# Side-chain preferences of a minibinder against a Flavobacteriales protein

## The starting interface

The starting design was a helical minibinder of 64 residues that lay with its second helix across the target, a probable glutathione S-transferase-related transmembrane protein from Flavobacteriales. All structures and changes in binding described here came from computation rather than experiment.

Target sequence, possibly a single domain of the protein: MIKNTVMATEIVFNKDYDSAGIFVMKVLDADIPTVWAHFSQAQLLDLWWAPKPWKCETLHLDFREGGSWTYAMIGPENDRQFAGATYHEINLNRSFDWTDYFTDENGNKDTRMPTVKWLFGFTGVEEGTKLTINIHFNSEEEMKQLVEMGFEQGFKQGLNQLEELLRQKDSRL

Starting binder: MLTEEQIEFIEELEEKAEKTLKYAEKYIEKHGDDDDEEAIQILMAYSFQYLFYYLKILFVLNNN

The predicted pose of the binder on its target:
């Protein structure tokens, strides 16, 4: 019997300002199609993407090359921050990448704010699925600014929420 | 040098930051003696929300 807490790994969150990049890695105790679904289906993304007590509410998701995801991050007193991503390449159950951005409430890109490129990788390992994320910023300065907005703390909390969510579903093993 | 559009955007962000602070103060008045985890998480969320708006303002200022 393999216990998730015994086999759990910490989140690797390596910042490299010289390359304007962040590398994230976490091993999740679920198979690749299950983990993939939590990045490609709105009802599953909404369960974990926002660090509590924020809530993620998908406005529109078209998970295909050239499609987009638009959503609201809802804070206390129903404060809404709108964001989105445009998908570029999707290799089913292996990888996908997007460019993310802030939006207005209608999903229109806010060109006053920066964009960030993300590459998601999914690899089978003995303990489950190794999720890798390579995040690339337009400059070292933009990276510093976005990290200071609380990105690292919030995203790590989101990944821990995903791990807990998957642990509940792992009862079939 | 800021454009009129950038100034208006900063003013919107400042208004949202001030509203967040006002709600946090009211929450503290009502729940400041509560030490359960839910109350603590909500107070922390107000703090991060305020910081988020402030950092957006700094981004606009630094990219001018």
């Amino acid at each position: 019997m393999i216990k998730n807490t015994v086999m759990a790994t910490e989140i690797v969150f390596n910042k490299d300002y010289d390359s304007a990049g962040i590398f994230v890695m976490k091993v999740l105790d679920a198979d690749i199609p299950t983990v993939w679904a939590h990045f490609s289906q709105a009802q599953l993304l909404d369960l974990w993407w926002a660090p509590k007590p924020w809530k993620c509410e998908t406005l529109h998701l078209d998970f295909r090359e050239g499609g987009s995801w638009t959503y609201a991050m809802i804070g206390p007193e129903n404060d809404r921050q709108f964001a989105g991503a445009t998908y570029h390449e999707i290799n089913l159950n292996r990888s996908f990448d997007w460019t993310d951005y802030f939006t207005d409430e209608n999903g229109n890109k806010d060109t006053r704010m920066p964009t960030v490129k993300w590459l998601f990788g999914f690899t089978g390992v003995e303990e489950g699925t190794k999720l890798t994320i390579n995040i690339h910023f337009n400059s070292e300065e933009e990276m510093k600014q976005l990290v200071e907005m609380g990105f690292e703390q919030g995203f790590k909390q989101g990944l821990n929420q995903l791990e807990e969510l998957l642990r509940q579903k792992d009862s079939r093993l | 040098m800021l454009t009129e559009e950038q100034i208006e955007f900063i003013e919107e962000l400042e208004e949202k930051a001030e509203k967040t602070l006002k709600y946090a103060e009211k929450y503290i008045e009502k729940h400041g003696d509560d030490d359960d985890e839910e109350a603590i998480q909500i107070l922390m969320a107000y703090s991060f929300q305020y910081l988020f708006y402030y950092l957006k303002i700094l981004f606009v200022l630094n990219n001018n």

At one end of the interface, binder residues A45, Y46 and F48 met the target loops bearing P53, W54, P76 and E77. In the middle, binder Q49, F52, Y53 and K56 faced target D79, Q81 and F102. At the other end, binder L55 rested on target M149, and F59 on target M113, P114 and E142. The binder's first helix contributed F9 and Y23.

Each new design was made from, and compared with, the best one so far, called the working design. Mutations always refer to the binder.

## The proline loops

The first design was Y23N/I42L. Y23 had rested against target E77, while I42 only grazed P53 and P76. Predicted affinity was essentially unchanged, and the starting design was retained. N23 still lay against E77 and L42 settled onto P76, a modest rearrangement that apparently offered no net advantage.

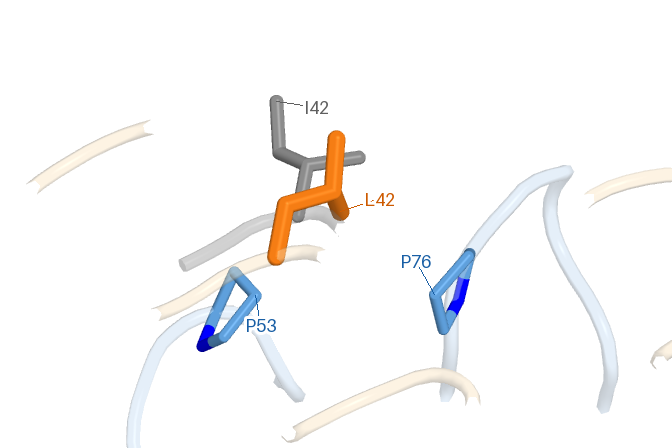
I42L beside target P53 and P76, with the old side chain in gray, the new one in orange and target residues in blue. Each close-up shows one of several predicted models, with close polar atoms joined by dashes; the text counts only contacts that most of the models share.

A45L/F48Q replaced an alanine tucked against target P53 and P76 and a phenylalanine lying on W54. Predicted affinity decreased. L45 reached W54 as well as both prolines, whereas Q48 hardly met W54. Crowding at position 45 or the loss of aromatic packing at 48 could have been responsible.

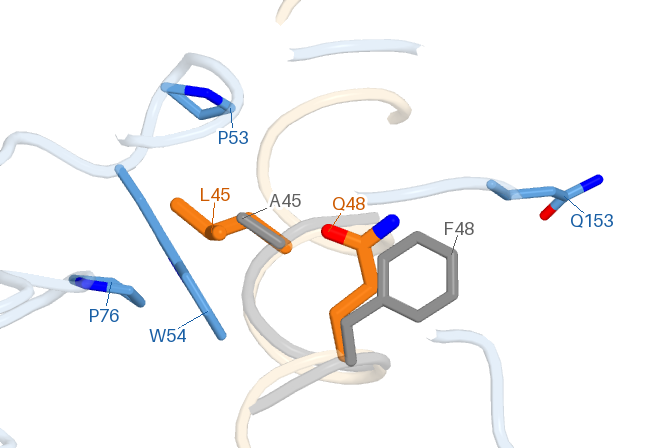
A45L/F48Q with target P53, W54, P76 and Q153.

Y23G/I42M removed the tyrosine ring from target E77 and changed the isoleucine that skimmed P53 and P76. Predicted affinity increased, and this became the working design. G23 had little contact with E77, but M42 lay against both prolines. Its long, flexible side chain probably followed their nonpolar rings better than branched isoleucine, although the glycine may also have contributed.

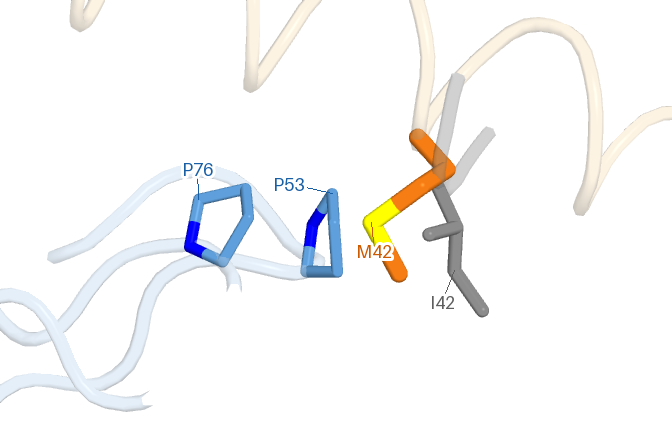
I42M next to target P53 and P76.

## The surface around target M113 and M149

In L51N/K56M, the original leucine had touched target M149, and the lysine had hydrogen-bonded to Q81 while lying along F102 and M113. The pair decreased predicted affinity. N51 stayed on M149, but M56 kept only M113. Binder L55 gained target L146, while binder M42, Q49 and Y53 lost contacts. Methionine resembles the nonpolar stem of lysine but lacks its amino group, so the missing bond was a plausible cost.

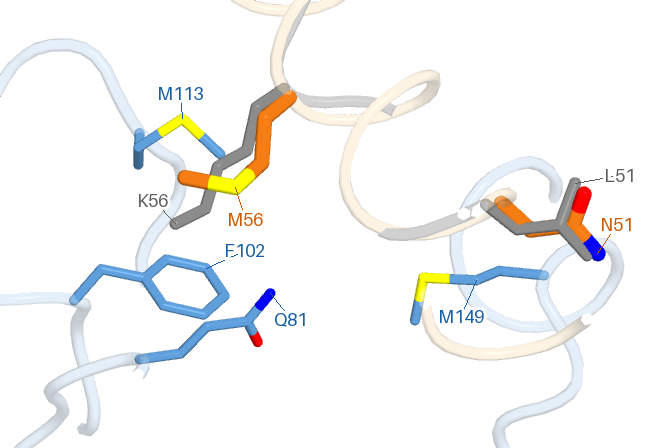
L51N/K56M among target Q81, F102, M113 and M149.

K56L/F59W exchanged the same Q81-bonded lysine and enlarged the ring seated on target M113, P114 and E142. A large decrease in predicted affinity followed. L56 touched only M113, and W59 lay against Q145 instead of the former partners. The indole may have been too bulky for that site, compounding the loss of the lysine.

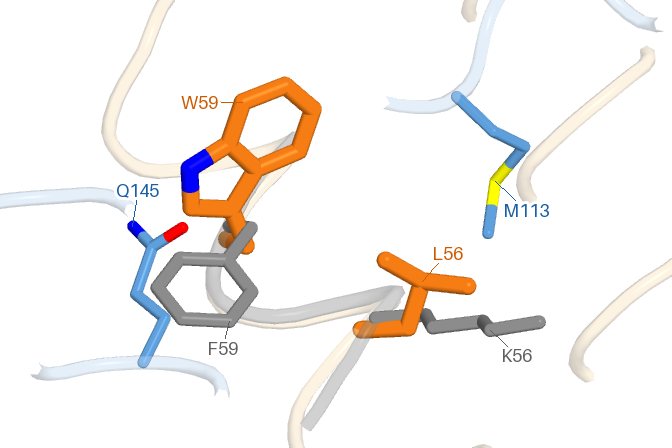
K56L/F59W near target M113 and Q145, with the old binder laid onto the new pose.

M42I/K56M restored isoleucine where methionine had covered target P53 and P76, and replaced the lysine spanning Q81, F102 and M113. Predicted affinity decreased sharply. I42 merely brushed P53, and M56 again retained only M113. The loss was greater than with L51N/K56M, suggesting that coverage of the prolines mattered alongside the lysine's bond.

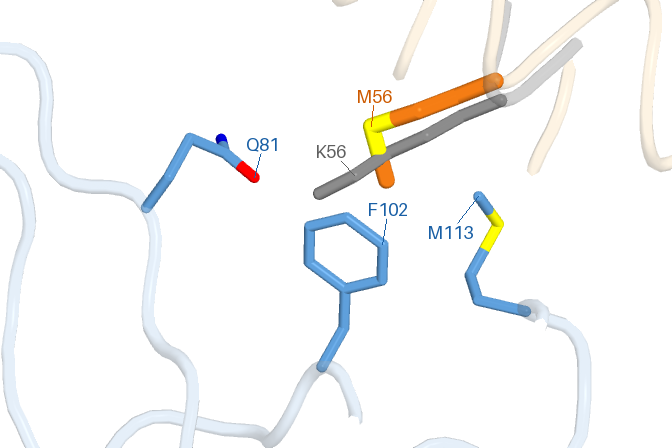
K56M with target Q81, F102 and M113.

M42L/L55Y altered the methionine on the two target prolines and a leucine then touching Q145 and M149. Predicted affinity held about level, so neither mutation was kept. L42 contacted P76 alone, while Y55 added F102 and L146 to the leucine's partners. A gain at one site may have offset a loss at the other, or both effects may have been small.

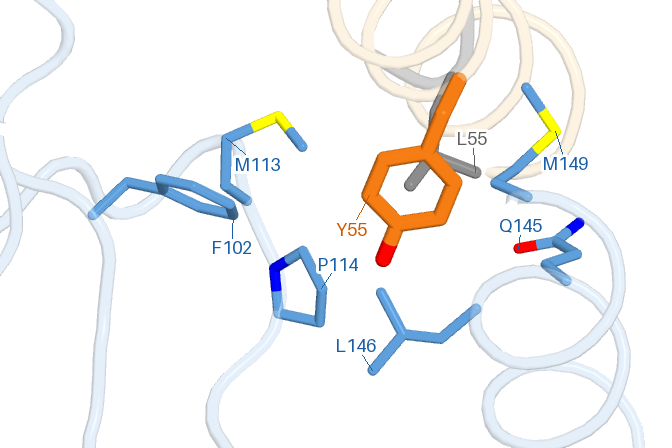
L55Y amid target F102, Q145, L146 and M149.

L51N/F59Y put an amide in place of the leucine on target M149 and added a hydroxyl to the ring on M113, P114 and E142. The result was an increase in predicted affinity, and both mutations were carried forward. N51 hydrogen-bonded to the M149 backbone, and Y59 extended the ring's contacts to R112. The backbone of binder A45 also bonded to target W54, and binder F48 reached target G154. Either mutation could have helped, since each kept its old partners while adding an interaction.

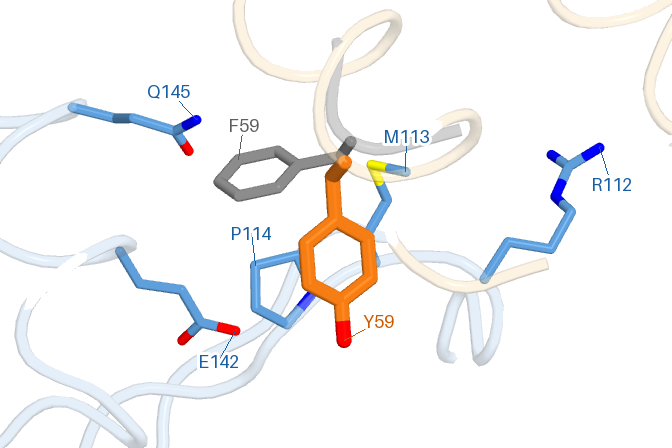
F59Y against target R112, M113, P114 and E142.

## Target W54 and the R112 loop

F48Q/Y59F changed the phenylalanine now spread over target W54, G150, Q153 and G154, and reverted the tyrosine on R112, M113, P114 and E142. There was no appreciable change in predicted affinity, and the working design stood. Q48 hydrogen-bonded to W54 as the bond from binder A45 disappeared, and F59 lost R112. Binder F9 and Y46 gained packing against target M113 and E77, respectively, so gains and losses perhaps balanced.

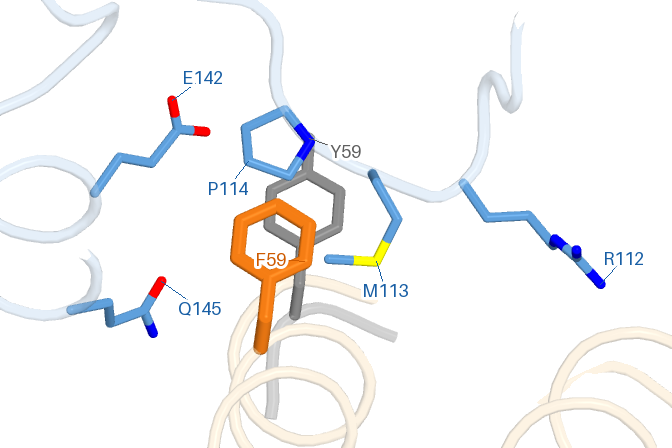
Y59F with target R112, M113, P114, E142 and Q145.

M44E/Y59F paired the same reversion at the R112 loop with replacement of a methionine resting on target Q153. Predicted affinity decreased. E44 found no lasting partner, F59 again lost R112, and binder F48 left target G154. The charged glutamate seemed a poor substitute for methionine packing, though the reversion may have shared the cost.

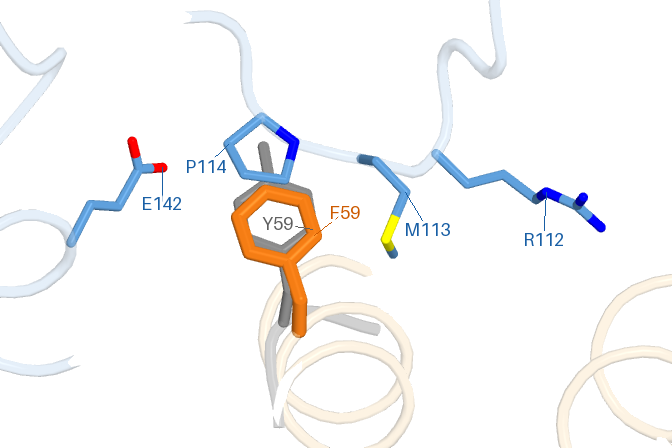
Y59F beside target R112, M113, P114 and E142.

F48Q/F52L replaced two rings that both lay against target W54 in the working design, with F48 also touching G150, Q153 and G154. Predicted affinity increased, making this the new working design. Q48 both hydrogen-bonded to and rested against W54, and L52 sat on Q81 and F102, although binder A45 lost its backbone bond. An amide can accept a bond from the tryptophan NH, but F48Q had brought no net gain in its earlier pairings. The smaller leucine may therefore have helped directly or let the glutamine settle.

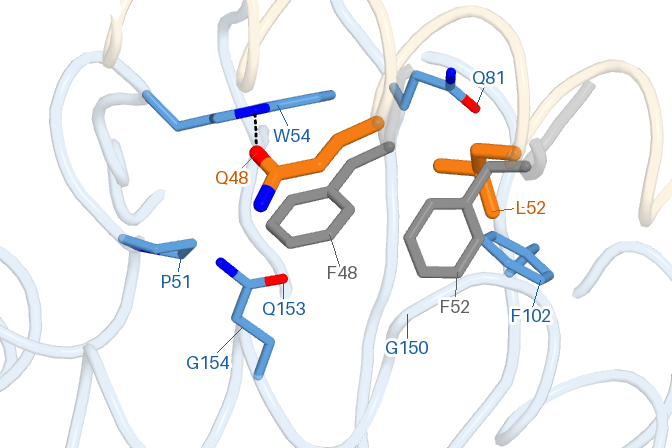
F48Q/F52L with target W54, Q81, F102, G150, Q153 and G154.

K56M/Y59F removed the amino group bonded to target Q81 and the hydroxyl of the tyrosine that reached R112. This design showed decreased predicted affinity. F59 traded R112 for Q145, and binder N51 lost its bond to target M149. M56 preserved packing on F102 and M113, and binder Y53 bonded to Q81 in its stead, but these contacts apparently did not compensate.

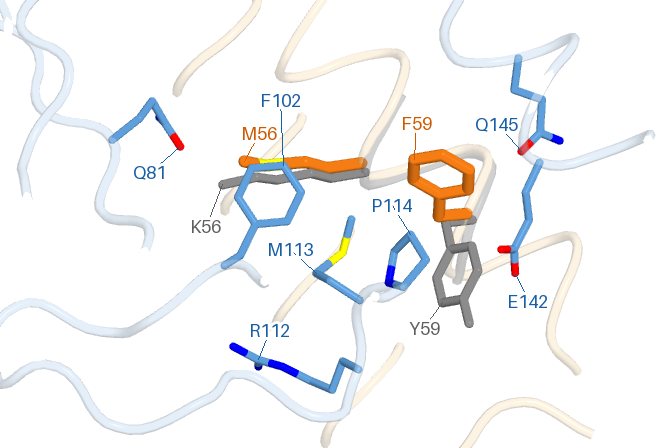
K56M/Y59F among target Q81, F102, R112, M113 and Q145.

## The polar centre and its flanks

F9Q/Q49V changed a phenylalanine on target R112 and a glutamine lying against W54 and D79. Predicted affinity decreased. Q9 hydrogen-bonded to R112, while V49 kept only W54. Despite new packing elsewhere, binder N51 lost its backbone bond to target M149, and binder Y53 switched its bond from D79 to Q81. Valine was possibly too short and nonpolar to support the arrangement around D79, though its effect was not isolated.

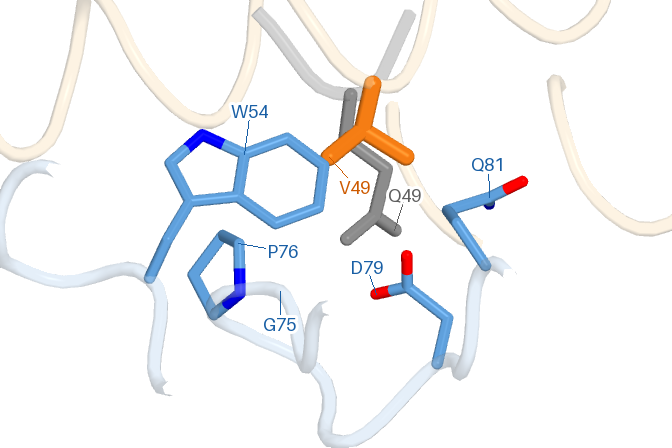
Q49V near target W54, P76, D79 and Q81.

A45M/Y54N lengthened the alanine facing target P53 and P76 and shortened a tyrosine touching M149. Together they decreased predicted affinity. M45 added W54 and G75, but N54 had no stable partner, and binder M42, Y46 and Q48 lost interactions with target P76, E77 and W54, respectively. Extra bulk at position 45 may have gained contacts at its neighbours' expense.

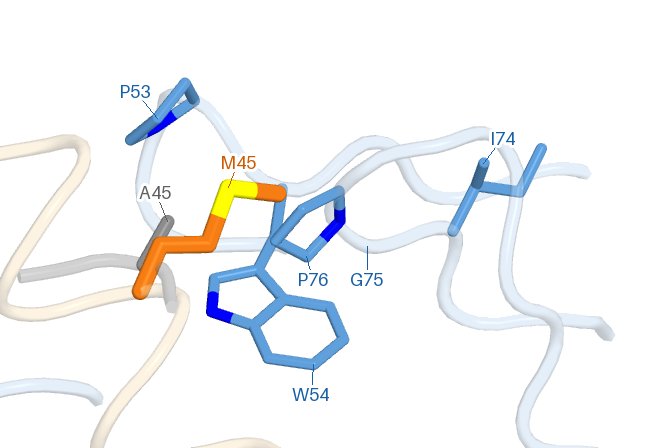
A45M against target P53, W54, G75 and P76.

Y53S/Y59V substituted two tyrosines, one bonded to target D79 and resting on Q81, the other covering R112, M113, P114 and E142. A decrease in predicted affinity resulted. S53 made no persistent contact, and V59 reached only M113 and P114. The short side chains presumably could not span the same distances, and a new salt bridge from binder K16 to target D79 did not make up the difference.

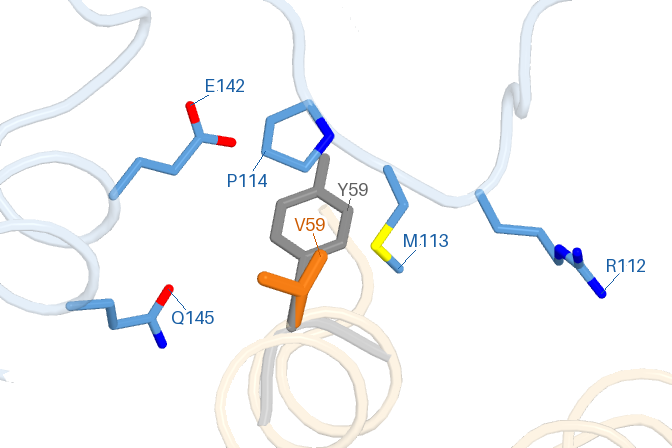
Y59V with target R112, M113, P114 and E142.

A45E/L52F replaced the alanine on the target prolines and returned phenylalanine to the site where leucine met Q81 and F102. Predicted affinity decreased greatly. E45 remained against P53 and P76, and F52 touched only Q81. Binder Y59 gained a bond to target E142 but left R112, while binder M42 and N51 also lost interactions. Proline rings offer a carboxylate no polar partner, which probably added to any cost of the reversion.

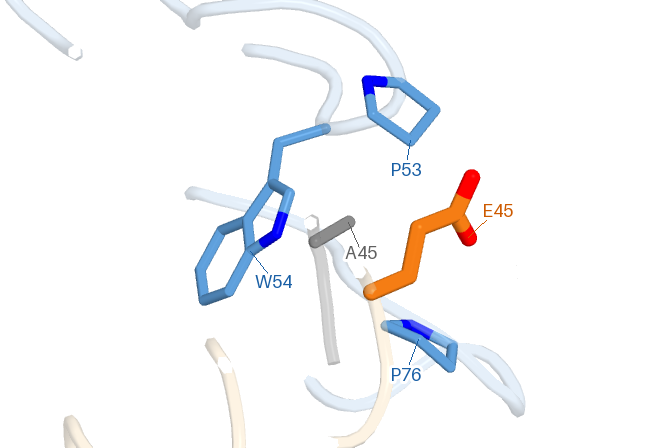
A45E beside target P53, W54 and P76.

Q41I/Y53N altered a glutamine at the fringe of target P53 and Q157, along with the tyrosine on D79 and Q81. The decrease in predicted affinity was large. I41 remained peripheral, and N53 bonded to Q81 without reaching D79. New contacts formed elsewhere, but binder Q48 and N51 lost their bonds to target W54 and M149. As with serine, polarity at position 53 seemed insufficient without the length and surface of the ring.

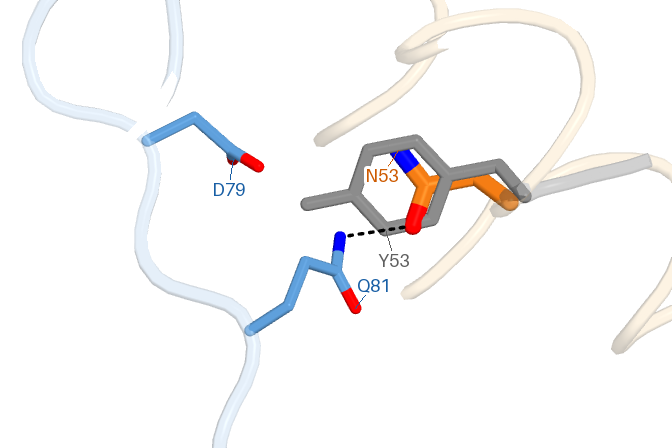
Y53N facing target D79 and Q81.

K56L/L58F changed the lysine bonded to target Q81 and a leucine that only skirted Q145 and M149. Predicted affinity decreased steeply. L56 kept F102 and M113 but could not bond to Q81, and F58 found no steady partner. Binder Q49 gained a bond to target D79, while binder N51 lost its bond to M149. Nonpolar packing again appeared unable to replace the lysine.

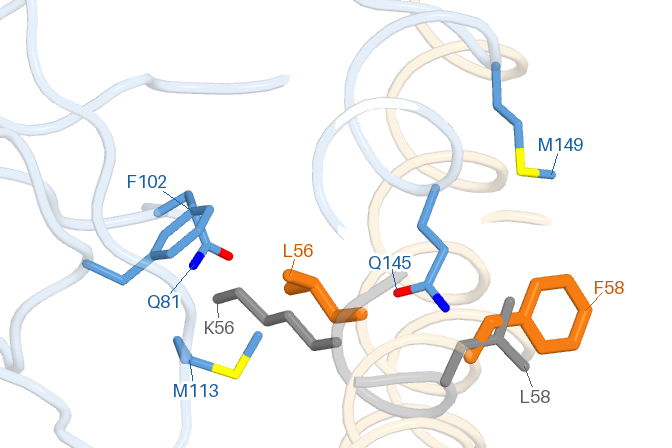
K56L/L58F with target Q81, F102, M113, Q145 and M149.

## The interface as a whole

The best design was the one produced by F48Q/F52L, carrying Y23G/I42M/F48Q/L51N/F52L/F59Y in all. Its predicted affinity was far higher than that of the starting design, and its interface was modelled with confidence.

Final binder: MLTEEQIEFIEELEEKAEKTLKGAEKYIEKHGDDDDEEAIQMLMAYSQQYNLYYLKILYVLNNN

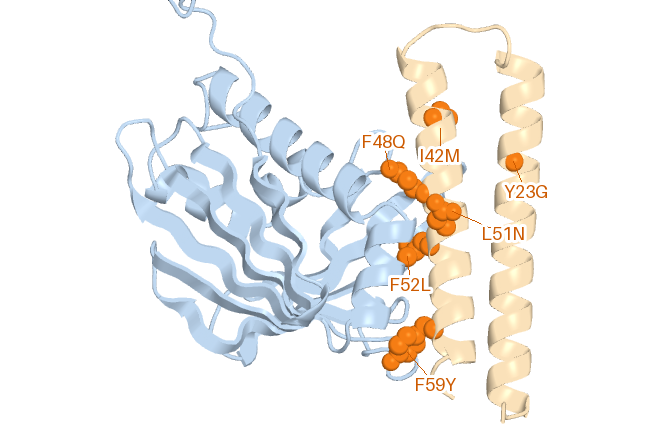
The final complex, with the target in pale blue, the binder in pale orange and side chains that differ from the start as orange spheres.

Because mutations came in pairs, preferences at single positions remain inferences. The predictions favored a binder whose second helix combined close packing with well-placed hydrogen bonds. Against target P53 and P76, they favored flexible methionine at binder position 42 and small alanine at 45. Amides at binder positions 48, 49 and 51 suited target W54, D79 and the M149 backbone, respectively, with leucine at 52 against Q81 and F102. Binder Y46 bonded to target E77, and binder Y54 and L55 covered target M149.

The predictions also favored long side chains with nonpolar bodies and polar tips: binder Y53 for target D79, K56 for Q81, and Y59 for the R112 loop. They disfavored every design that replaced K56 or Y53, put bulk or charge at position 45, or moved position 59 away from a single six-membered ring, even when new contacts appeared elsewhere.